The site on aspartate racemase poses a mixed chemical problem: aliphatic and aromatic side chains lie among hydroxyls, charges and backbone polar groups, so a binder has to cover nonpolar surface without stranding hydrogen-bonding partners. All structures and binding effects described here come from computation, and none is a laboratory measurement.

The target sequence, which may be one domain of the enzyme, is: MIEETAKETRKGIPQIRKVGLLASIGVYKTKIYHRHFKKFNIEVISPGEKDKEEVMKVIYAIKAGDLSEEIKRNILKIAQKLIDKGAEAIIAGCTEIPLILKEGDVSVPIIDPTQILAKVAVQKAKI

The starting design, an 88-residue helical minibinder, is: SNSARREALIKFALDLADNAEDEGKAKKAREKAKKVAEEVEEDEDLDDDEKEEKVVKGVRKVLRELFGDEIFDDEIDLLVLDALEEAQ

The two are predicted to dock like this:
Amino acid sequence: MIEETAKETRKGIPQIRKVGLLASIGVYKTKIYHRHFKKFNIEVISPGEKDKEEVMKVIYAIKAGDLSEEIKRNILKIAQKLIDKGAEAIIAGCTEIPLILKEGDVSVPIIDPTQILAKVAVQKAKI
Amino acid sequence: SNSARREALIKFALDLADNAEDEGKAKKAREKAKKVAEEVEEDEDLDDDEKEEKVVKGVRKVLRELFGDEIFDDEIDLLVLDALEEAQ
Repeated sequence: MIEETAKETRKGIPQIRKVGLLASIGVYKTKIYHRHFKKFNIEVISPGEKDKEEVMKVIYAIKAGDLSEEIKRNILKIAQKLIDKGAEAIIAGCTEIPLILKEGDVSVPIIDPTQILAKVAVQKAKI
Repeated sequence: SNSARREALIKFALDLADNAEDEGKAKKAREKAKKVAEEVEEDEDLDDDEKEEKVVKGVRKVLRELFGDEIFDDEIDLLVLDALEEAQ
């Protein structure tokens, strides 16, 4: 699943070197995205520790139904910091993130692993 | 194979436990992973699908033990699917 995300990222952006990850603290601790993307020579950039806590707060707010401009500004600020560090795409590592962070909100593509999973499943089912 | 998929899930859980910062949680997580692996191996009445389902449930409990509220259910689902796909 995450390996397929890395494969499709390389396929879609052939010269990509760096992606930013927005996910839970637990996912950062697993290093699962870092491990898979390294196989494709793609560095995964994580937020600083305080920003990881802010990502958690944003996800919880979205789960509670808060899609306000304030919540959007908070996640955009973190996404922009990742882009300023060289991220050429942003991985939406939690399904709540695409609810508020849309294509066009930042200057780089947003990669949704669950959408890539659906795409790969459809491709395998074609006759 | 289904056996390779179950083995990959157990290995994934054990690797995460071995890298955990909290030694108490790591120990509990390792015991949970080993227990489900043993239960599946010992139960002659389970078919391959039932064995995989039991291992998936056990691994989800390992992830929750290790990370508590710092990980979400949709992320756990992606991690489990990733481990299953790697076994192909």

The binder presents Phe67 at the end of helix 3, a loop containing Asp69 to Phe72, and helix 4, with Leu16 contributing from helix 1. Each round applies binder mutations to the incumbent, the best design so far.

Round 1 combines V62I and D82T and is predicted to be harmless, leaving the incumbent in place. Position 62 in helix 3 is off the interface. In helix 4, Asp82 hydrogen-bonds to the backbone of target Met1 and Ile2 and to His36. Thr82 retains only the Ile2 bond but adds contact with target Ile32, so polar losses may offset nonpolar gains.

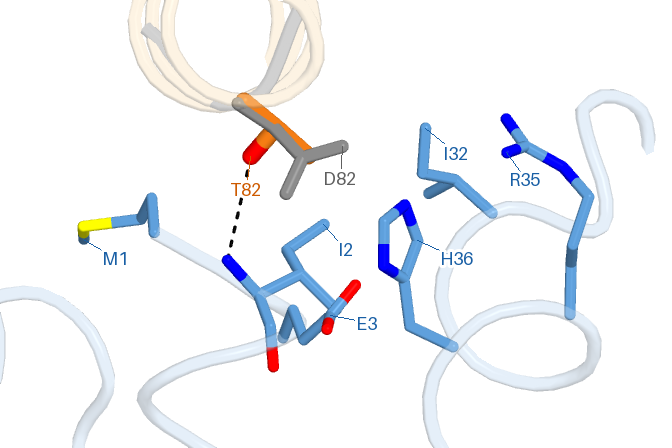
D82T is shown with the old side chain in gray, the new one in orange, and target residues including Met1, Ile2, Ile32 and His36 in blue. The close-ups each come from a single predicted structure, whose polar contacts are dashed; a bond that most other predictions lack is treated as absent in the text.

Round 2 introduces F67S, I71A and L81F, and scores below the incumbent. Phe67 covers target Gly26, Lys29 and Thr30, whereas serine reaches only Gly26. Ala71 gives up target Val27, and Phe81 in helix 4 loses the leucine's contact with target Leu117. Reduced nonpolar coverage is a plausible cause, although the mutations cannot be separated.

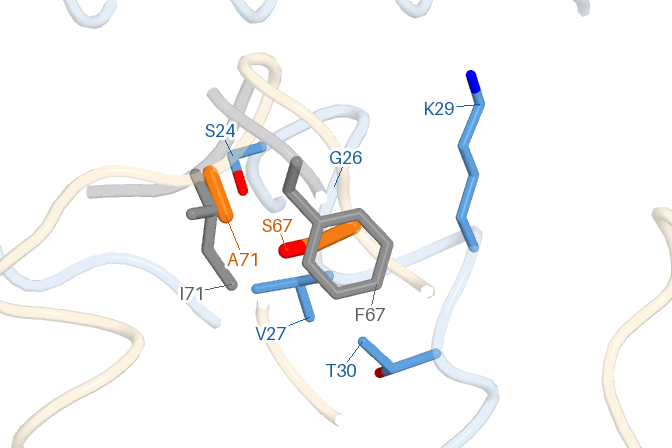
F67S and I71A are shown with target Ser24, Gly26, Val27, Lys29 and Thr30.

Round 3 tests N2P, which is predicted to be harmless and is not retained. Neither side chain engages the target from this position at the start of helix 1, where proline is generally easy to accommodate.

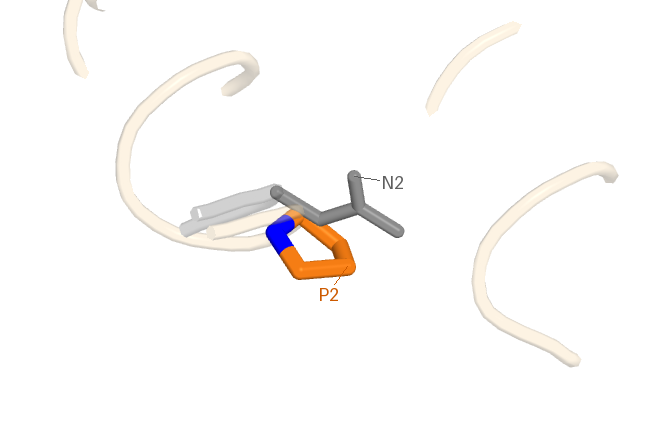
N2P is shown with no target residue near enough to draw.

In round 4, D69N and E75Q together score level with the incumbent, which stays. Position 69 bonds to target Tyr60 through its backbone, which asparagine preserves. Gln75 in helix 4 still contacts target Val27 and bonds to the Ser24 side chain, but trades the backbone of Ser24 for that of Gly93. Hydrogen bonding may matter more here than charge.

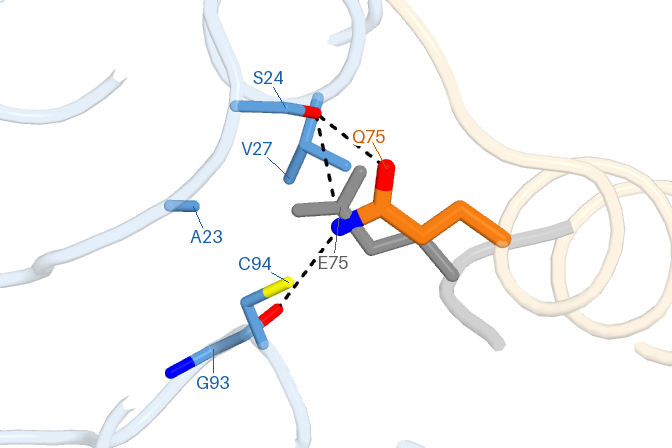
E75Q is shown with target Ala23, Ser24, Val27, Gly93 and Cys94.

Round 5 brings E65D, L78I and A87G, a set that is predicted to be helpful and becomes the incumbent. Positions 65 and 87 lie outside the interface. Leu78 in helix 4 only grazes the target, whereas the β-branched Ile78 settles against target Met1 and Ile2. Binder Glu85 also gains a bond to the Met1 backbone. A closer fit at position 78 is the likeliest explanation, though it is not tested alone.

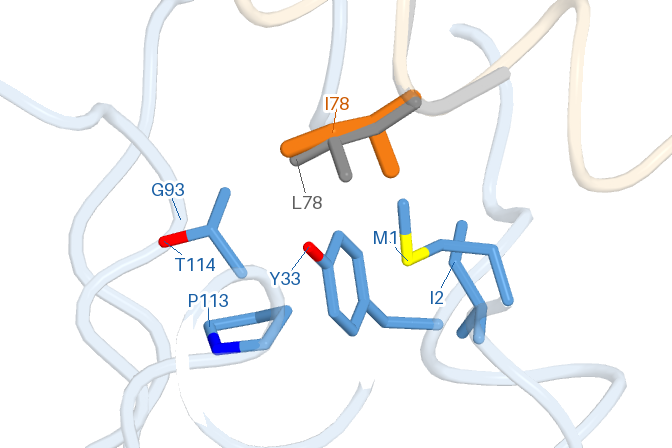
L78I is shown with target residues including Met1, Ile2, Tyr33 and Thr114.

Round 6 applies D82T alone, and it scores above the incumbent and is carried forward. Threonine gives up the hydrogen bond to target His36, keeps the one to the Ile2 backbone, and adds contact with Ile32. Binder Phe12 also meets Ile32, and Leu79 reaches target Thr30. A hydroxyl paired with a methyl appears to suit this partly nonpolar spot. The level result in round 1 may reflect the different background or the accompanying V62I.

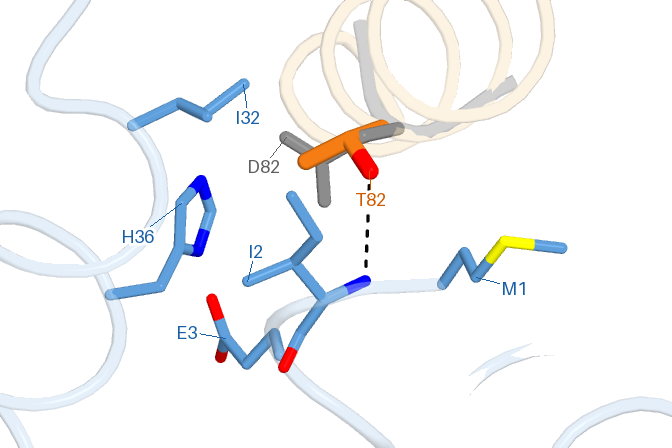
D82T is shown with target Met1, Ile2, Glu3, Ile32 and His36.

Round 7 combines L79M, E85M and E86F in helix 4 and scores far below the incumbent. Met79 keeps target Ile32 but loses Thr30. Replacing the glutamates removes the bond from position 85 to target Met1, along with the salt bridge to Arg35 and the bond to His36 from position 86. The new side chains lie instead toward target Val120, Ala121 and Lys124, suggesting that the binder shifts without these polar anchors.

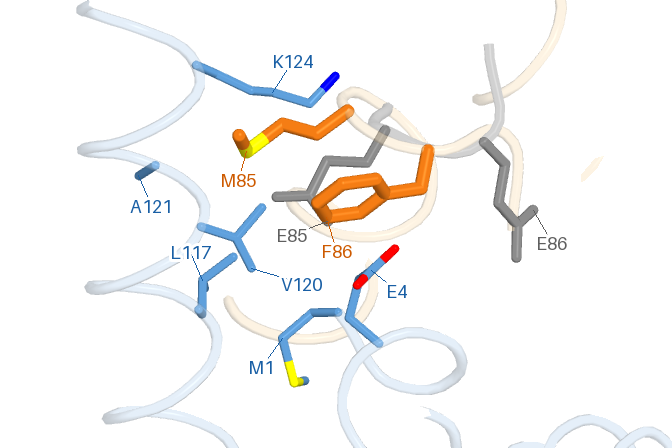
E86F and E85M are shown near target Met1, Val120, Ala121 and Lys124, with the old binder overlaid on the new pose.

Round 8, with F12D, F72W and D74Y, is predicted to be very harmful. Asp12 in helix 1 loses target Ile32. Phe72 lies among target Ser24, Met56, Ile59, Tyr60, Lys63 and Cys94, and the larger tryptophan loses Ser24 and Cys94. Tyr74, early in helix 4, keeps a bond to the backbone of target Thr95 but loses the aspartate's bond to its side chain. Any of these changes could contribute.

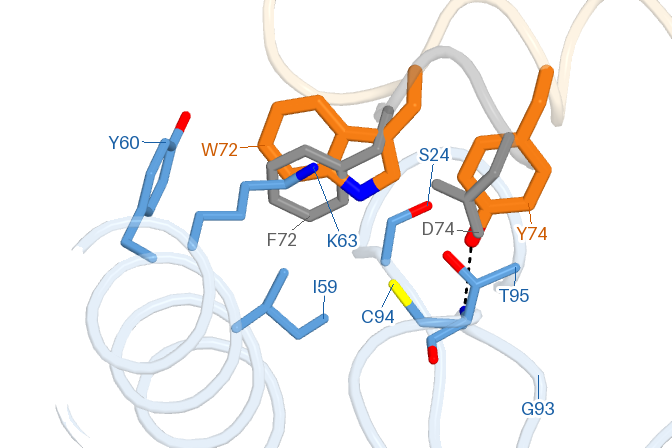
F72W and D74Y are shown with target residues including Ser24, Ile59, Tyr60, Lys63 and Thr95.

Round 9 makes the single mutation T82V and scores far below the incumbent. Valine has nearly the shape of threonine and still contacts target Ile2, Ile32 and His36, but it has no hydroxyl to bond to the Ile2 backbone. Aspartate and threonine both make that bond, so its loss is the probable cause.

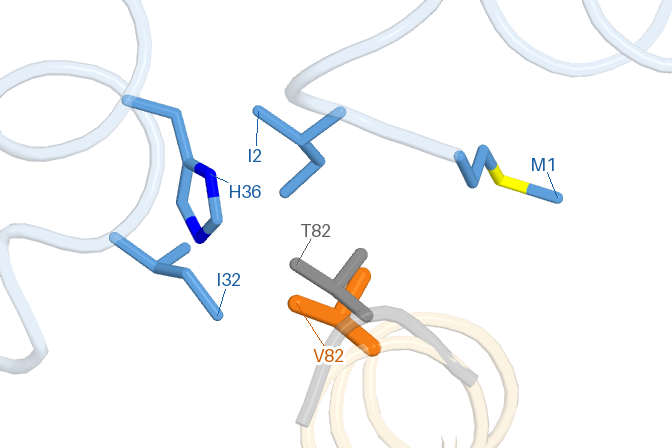
T82V is shown with target Met1, Ile2, Ile32 and His36.

In round 10, R30K, V56A and D69N are predicted to be harmless, and the incumbent is unchanged. Binder positions 30 and 56, in helices 2 and 3, make no lasting contact with the target. Asn69 again preserves the backbone bond to target Tyr60, so the aspartate's charge appears dispensable.

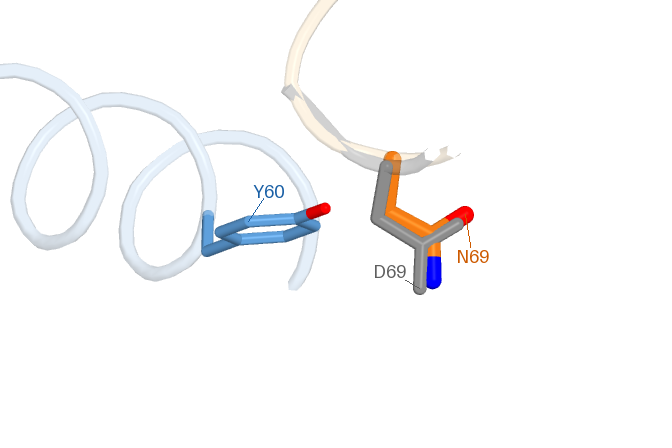
D69N is shown with target Tyr60.

Round 11 introduces D18E, F67P and D69G, and the design scores far below the incumbent. Position 18 in helix 1 is off the interface. Pro67 loses all of the ring's contacts, Gly69 no longer bonds to target Tyr60, and binder Glu70 loses its salt bridge to target Lys29. A helix-breaking proline close to a flexible glycine may disturb the whole loop.

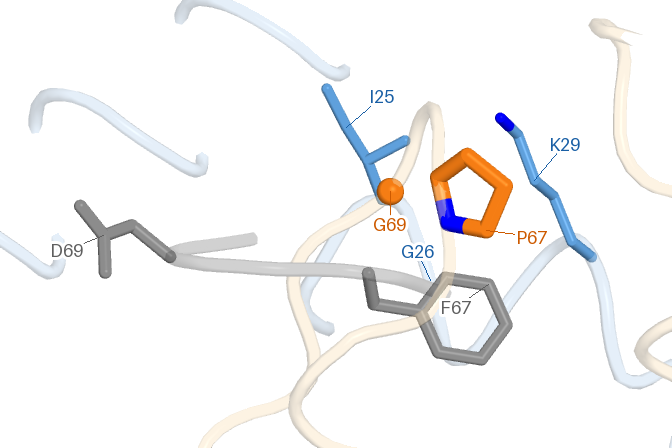
F67P and D69G are shown near target Ile25, Gly26 and Lys29, with the old binder overlaid on the new pose.

Round 12 pairs L79M with Q88N, and the pair is predicted to be helpful and forms the new incumbent. Met79 meets target Thr30 and Ile32, as leucine does, and the terminal residue 88 stays clear of the target. The contacts do not explain the gain. The result does suggest that the glutamate replacements, more than L79M, account for round 7.

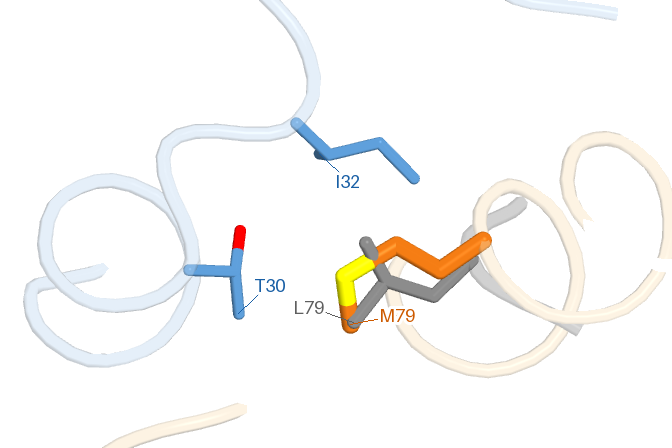
L79M is shown with target Thr30 and Ile32.

Round 13 tests E53K, which scores about even with the incumbent and is not kept. The mutation reverses a charge in helix 3, but neither residue has a partner on the target.

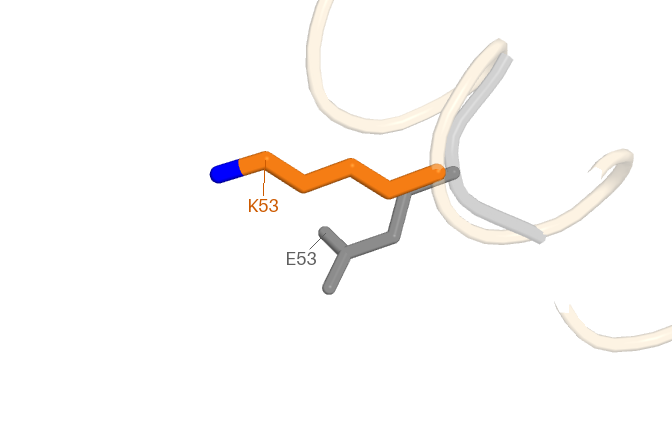
E53K is shown with no target residue within drawing range.

Round 14 combines T82A and E85L and is predicted to be strongly harmful. In the incumbent, Thr82 bonds to the backbone of target Met1 and Ile2, and Glu85 to that of Met1. Neither replacement has a polar side chain, and both lose contact with the target. This agrees with round 9 in suggesting that the target's N-terminal backbone needs a polar partner.

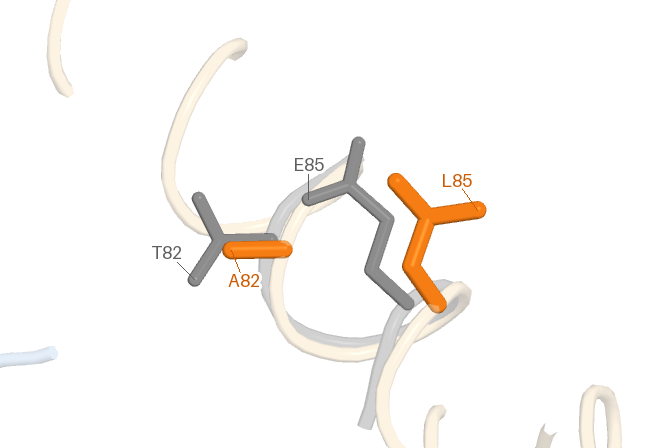
T82A and E85L are shown with the old binder overlaid on the new pose and no target residue close enough to draw.

In round 15, F67L and I78V score below the incumbent. Leu67 retains target Gly26 but loses Lys29 and Thr30, while Val78 still contacts target Met1 and Ile2. The visible loss is at position 67, where leucine may be too small a substitute for the ring, but a cost from valine cannot be excluded.

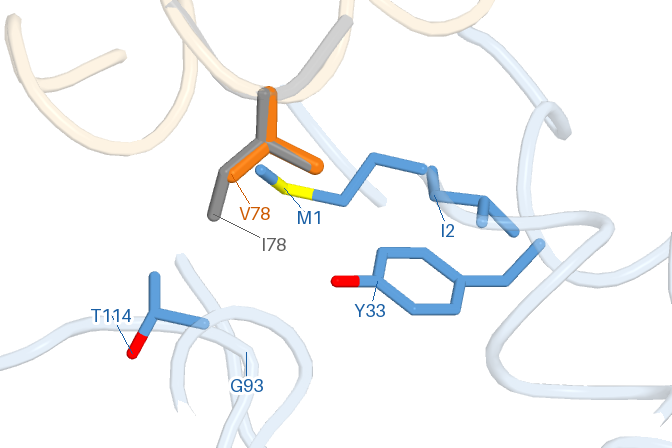
I78V is shown with target residues including Met1, Ile2, Tyr33 and Thr114.

Round 16 brings F12W, E70P and E86R, which together are predicted to be very harmful. The binder cannot be placed reliably, so its new contacts are unknown. Glu70 in the incumbent makes backbone bonds to target Ser24 and Gly26 and a salt bridge to Lys29, and proline lacks both an amide hydrogen and a charge. Trp12 adds bulk near target Ile32, and Arg86 replaces a partner of His36. Their individual effects are unresolved.

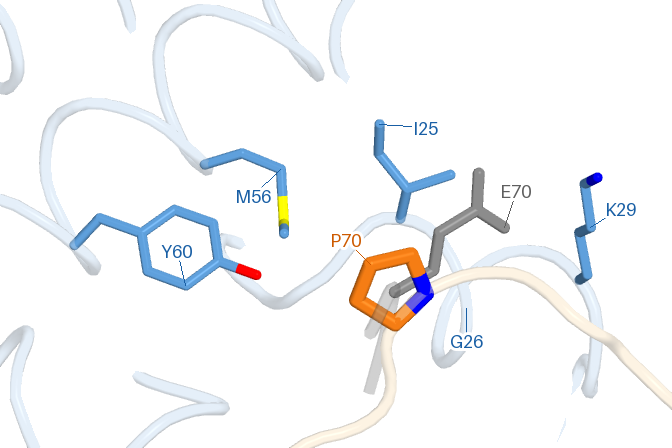
E70P is shown with target Ile25, Gly26, Lys29, Met56 and Tyr60.

Round 17 applies F67S alone and scores far below the incumbent. Serine only skims target Gly26, Lys29 and Thr30, and binder Asp69 loses its bond to target Tyr60. With the mutation isolated, the ring appears both to cover this stretch of target helix and to position the adjoining loop.

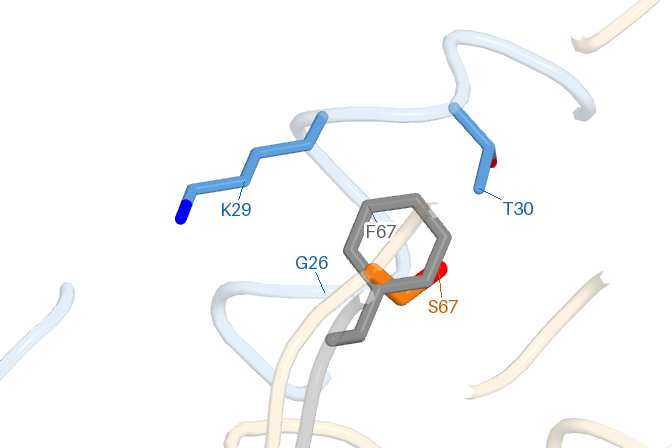
F67S is shown with target Gly26, Lys29 and Thr30.

Round 18 tests F12I, which is predicted to be strongly harmful. Phe12 rests against target Ile32, whereas isoleucine hardly reaches it. Binder Phe67, Ile71 and Thr82 also lose contacts. Hydrophobicity alone seems insufficient here, and the ring's reach or shape may help seat the rest of the interface.

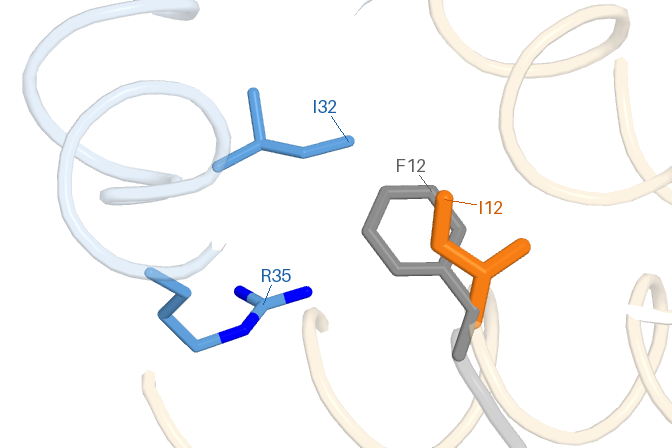
F12I is shown with target Ile32 and Arg35.

The best design is the incumbent from round 12, which carries E65D, L78I, L79M, D82T, A87G and Q88N. It scores far above the starting design, and its interface is predicted with confidence.

Its sequence is: SNSARREALIKFALDLADNAEDEGKAKKAREKAKKVAEEVEEDEDLDDDEKEEKVVKGVRKVLRDLFGDEIFDDEIDIMVLTALEEGN

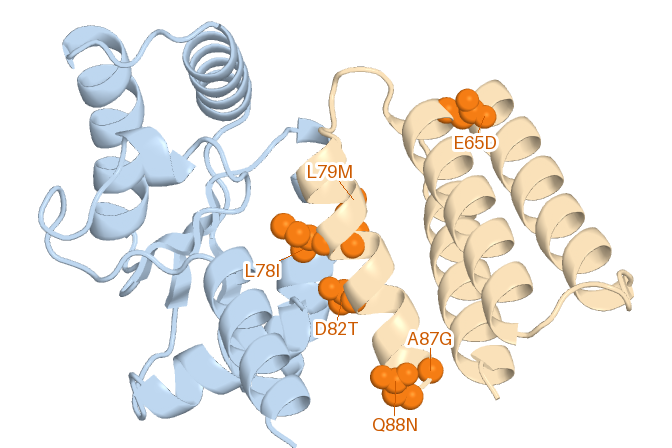
The final complex is shown with the target in pale blue, the binder in pale orange, and side chains that differ from the start as orange spheres.

For this target, the predictions favor phenylalanine at binder position 67, over target Gly26, Lys29 and Thr30, and at position 12, against target Ile32. At position 82 they favor threonine, which combines a hydrogen bond to the target's N-terminal backbone with nonpolar contact to Ile2 and Ile32. Single mutations support each of these preferences.

Combined mutations give less direct support for Ile78 against target Met1 and Ile2, Met79 against Thr30 and Ile32, and glutamates at positions 85 and 86 as partners for Met1 and His36. They also favor keeping the loop and the start of helix 4 intact, with Glu70 beside target Lys29, Ile71 against Val27, Phe72 among Met56, Ile59 and Tyr60, and Asp74 bonded to Thr95. Amides appear acceptable at positions 69 and 75. The changes to avoid, on these predictions, are smaller side chains at positions 12 and 67, nonpolar replacements at 82, 85 and 86, and proline or glycine at the tested positions in and just before the loop.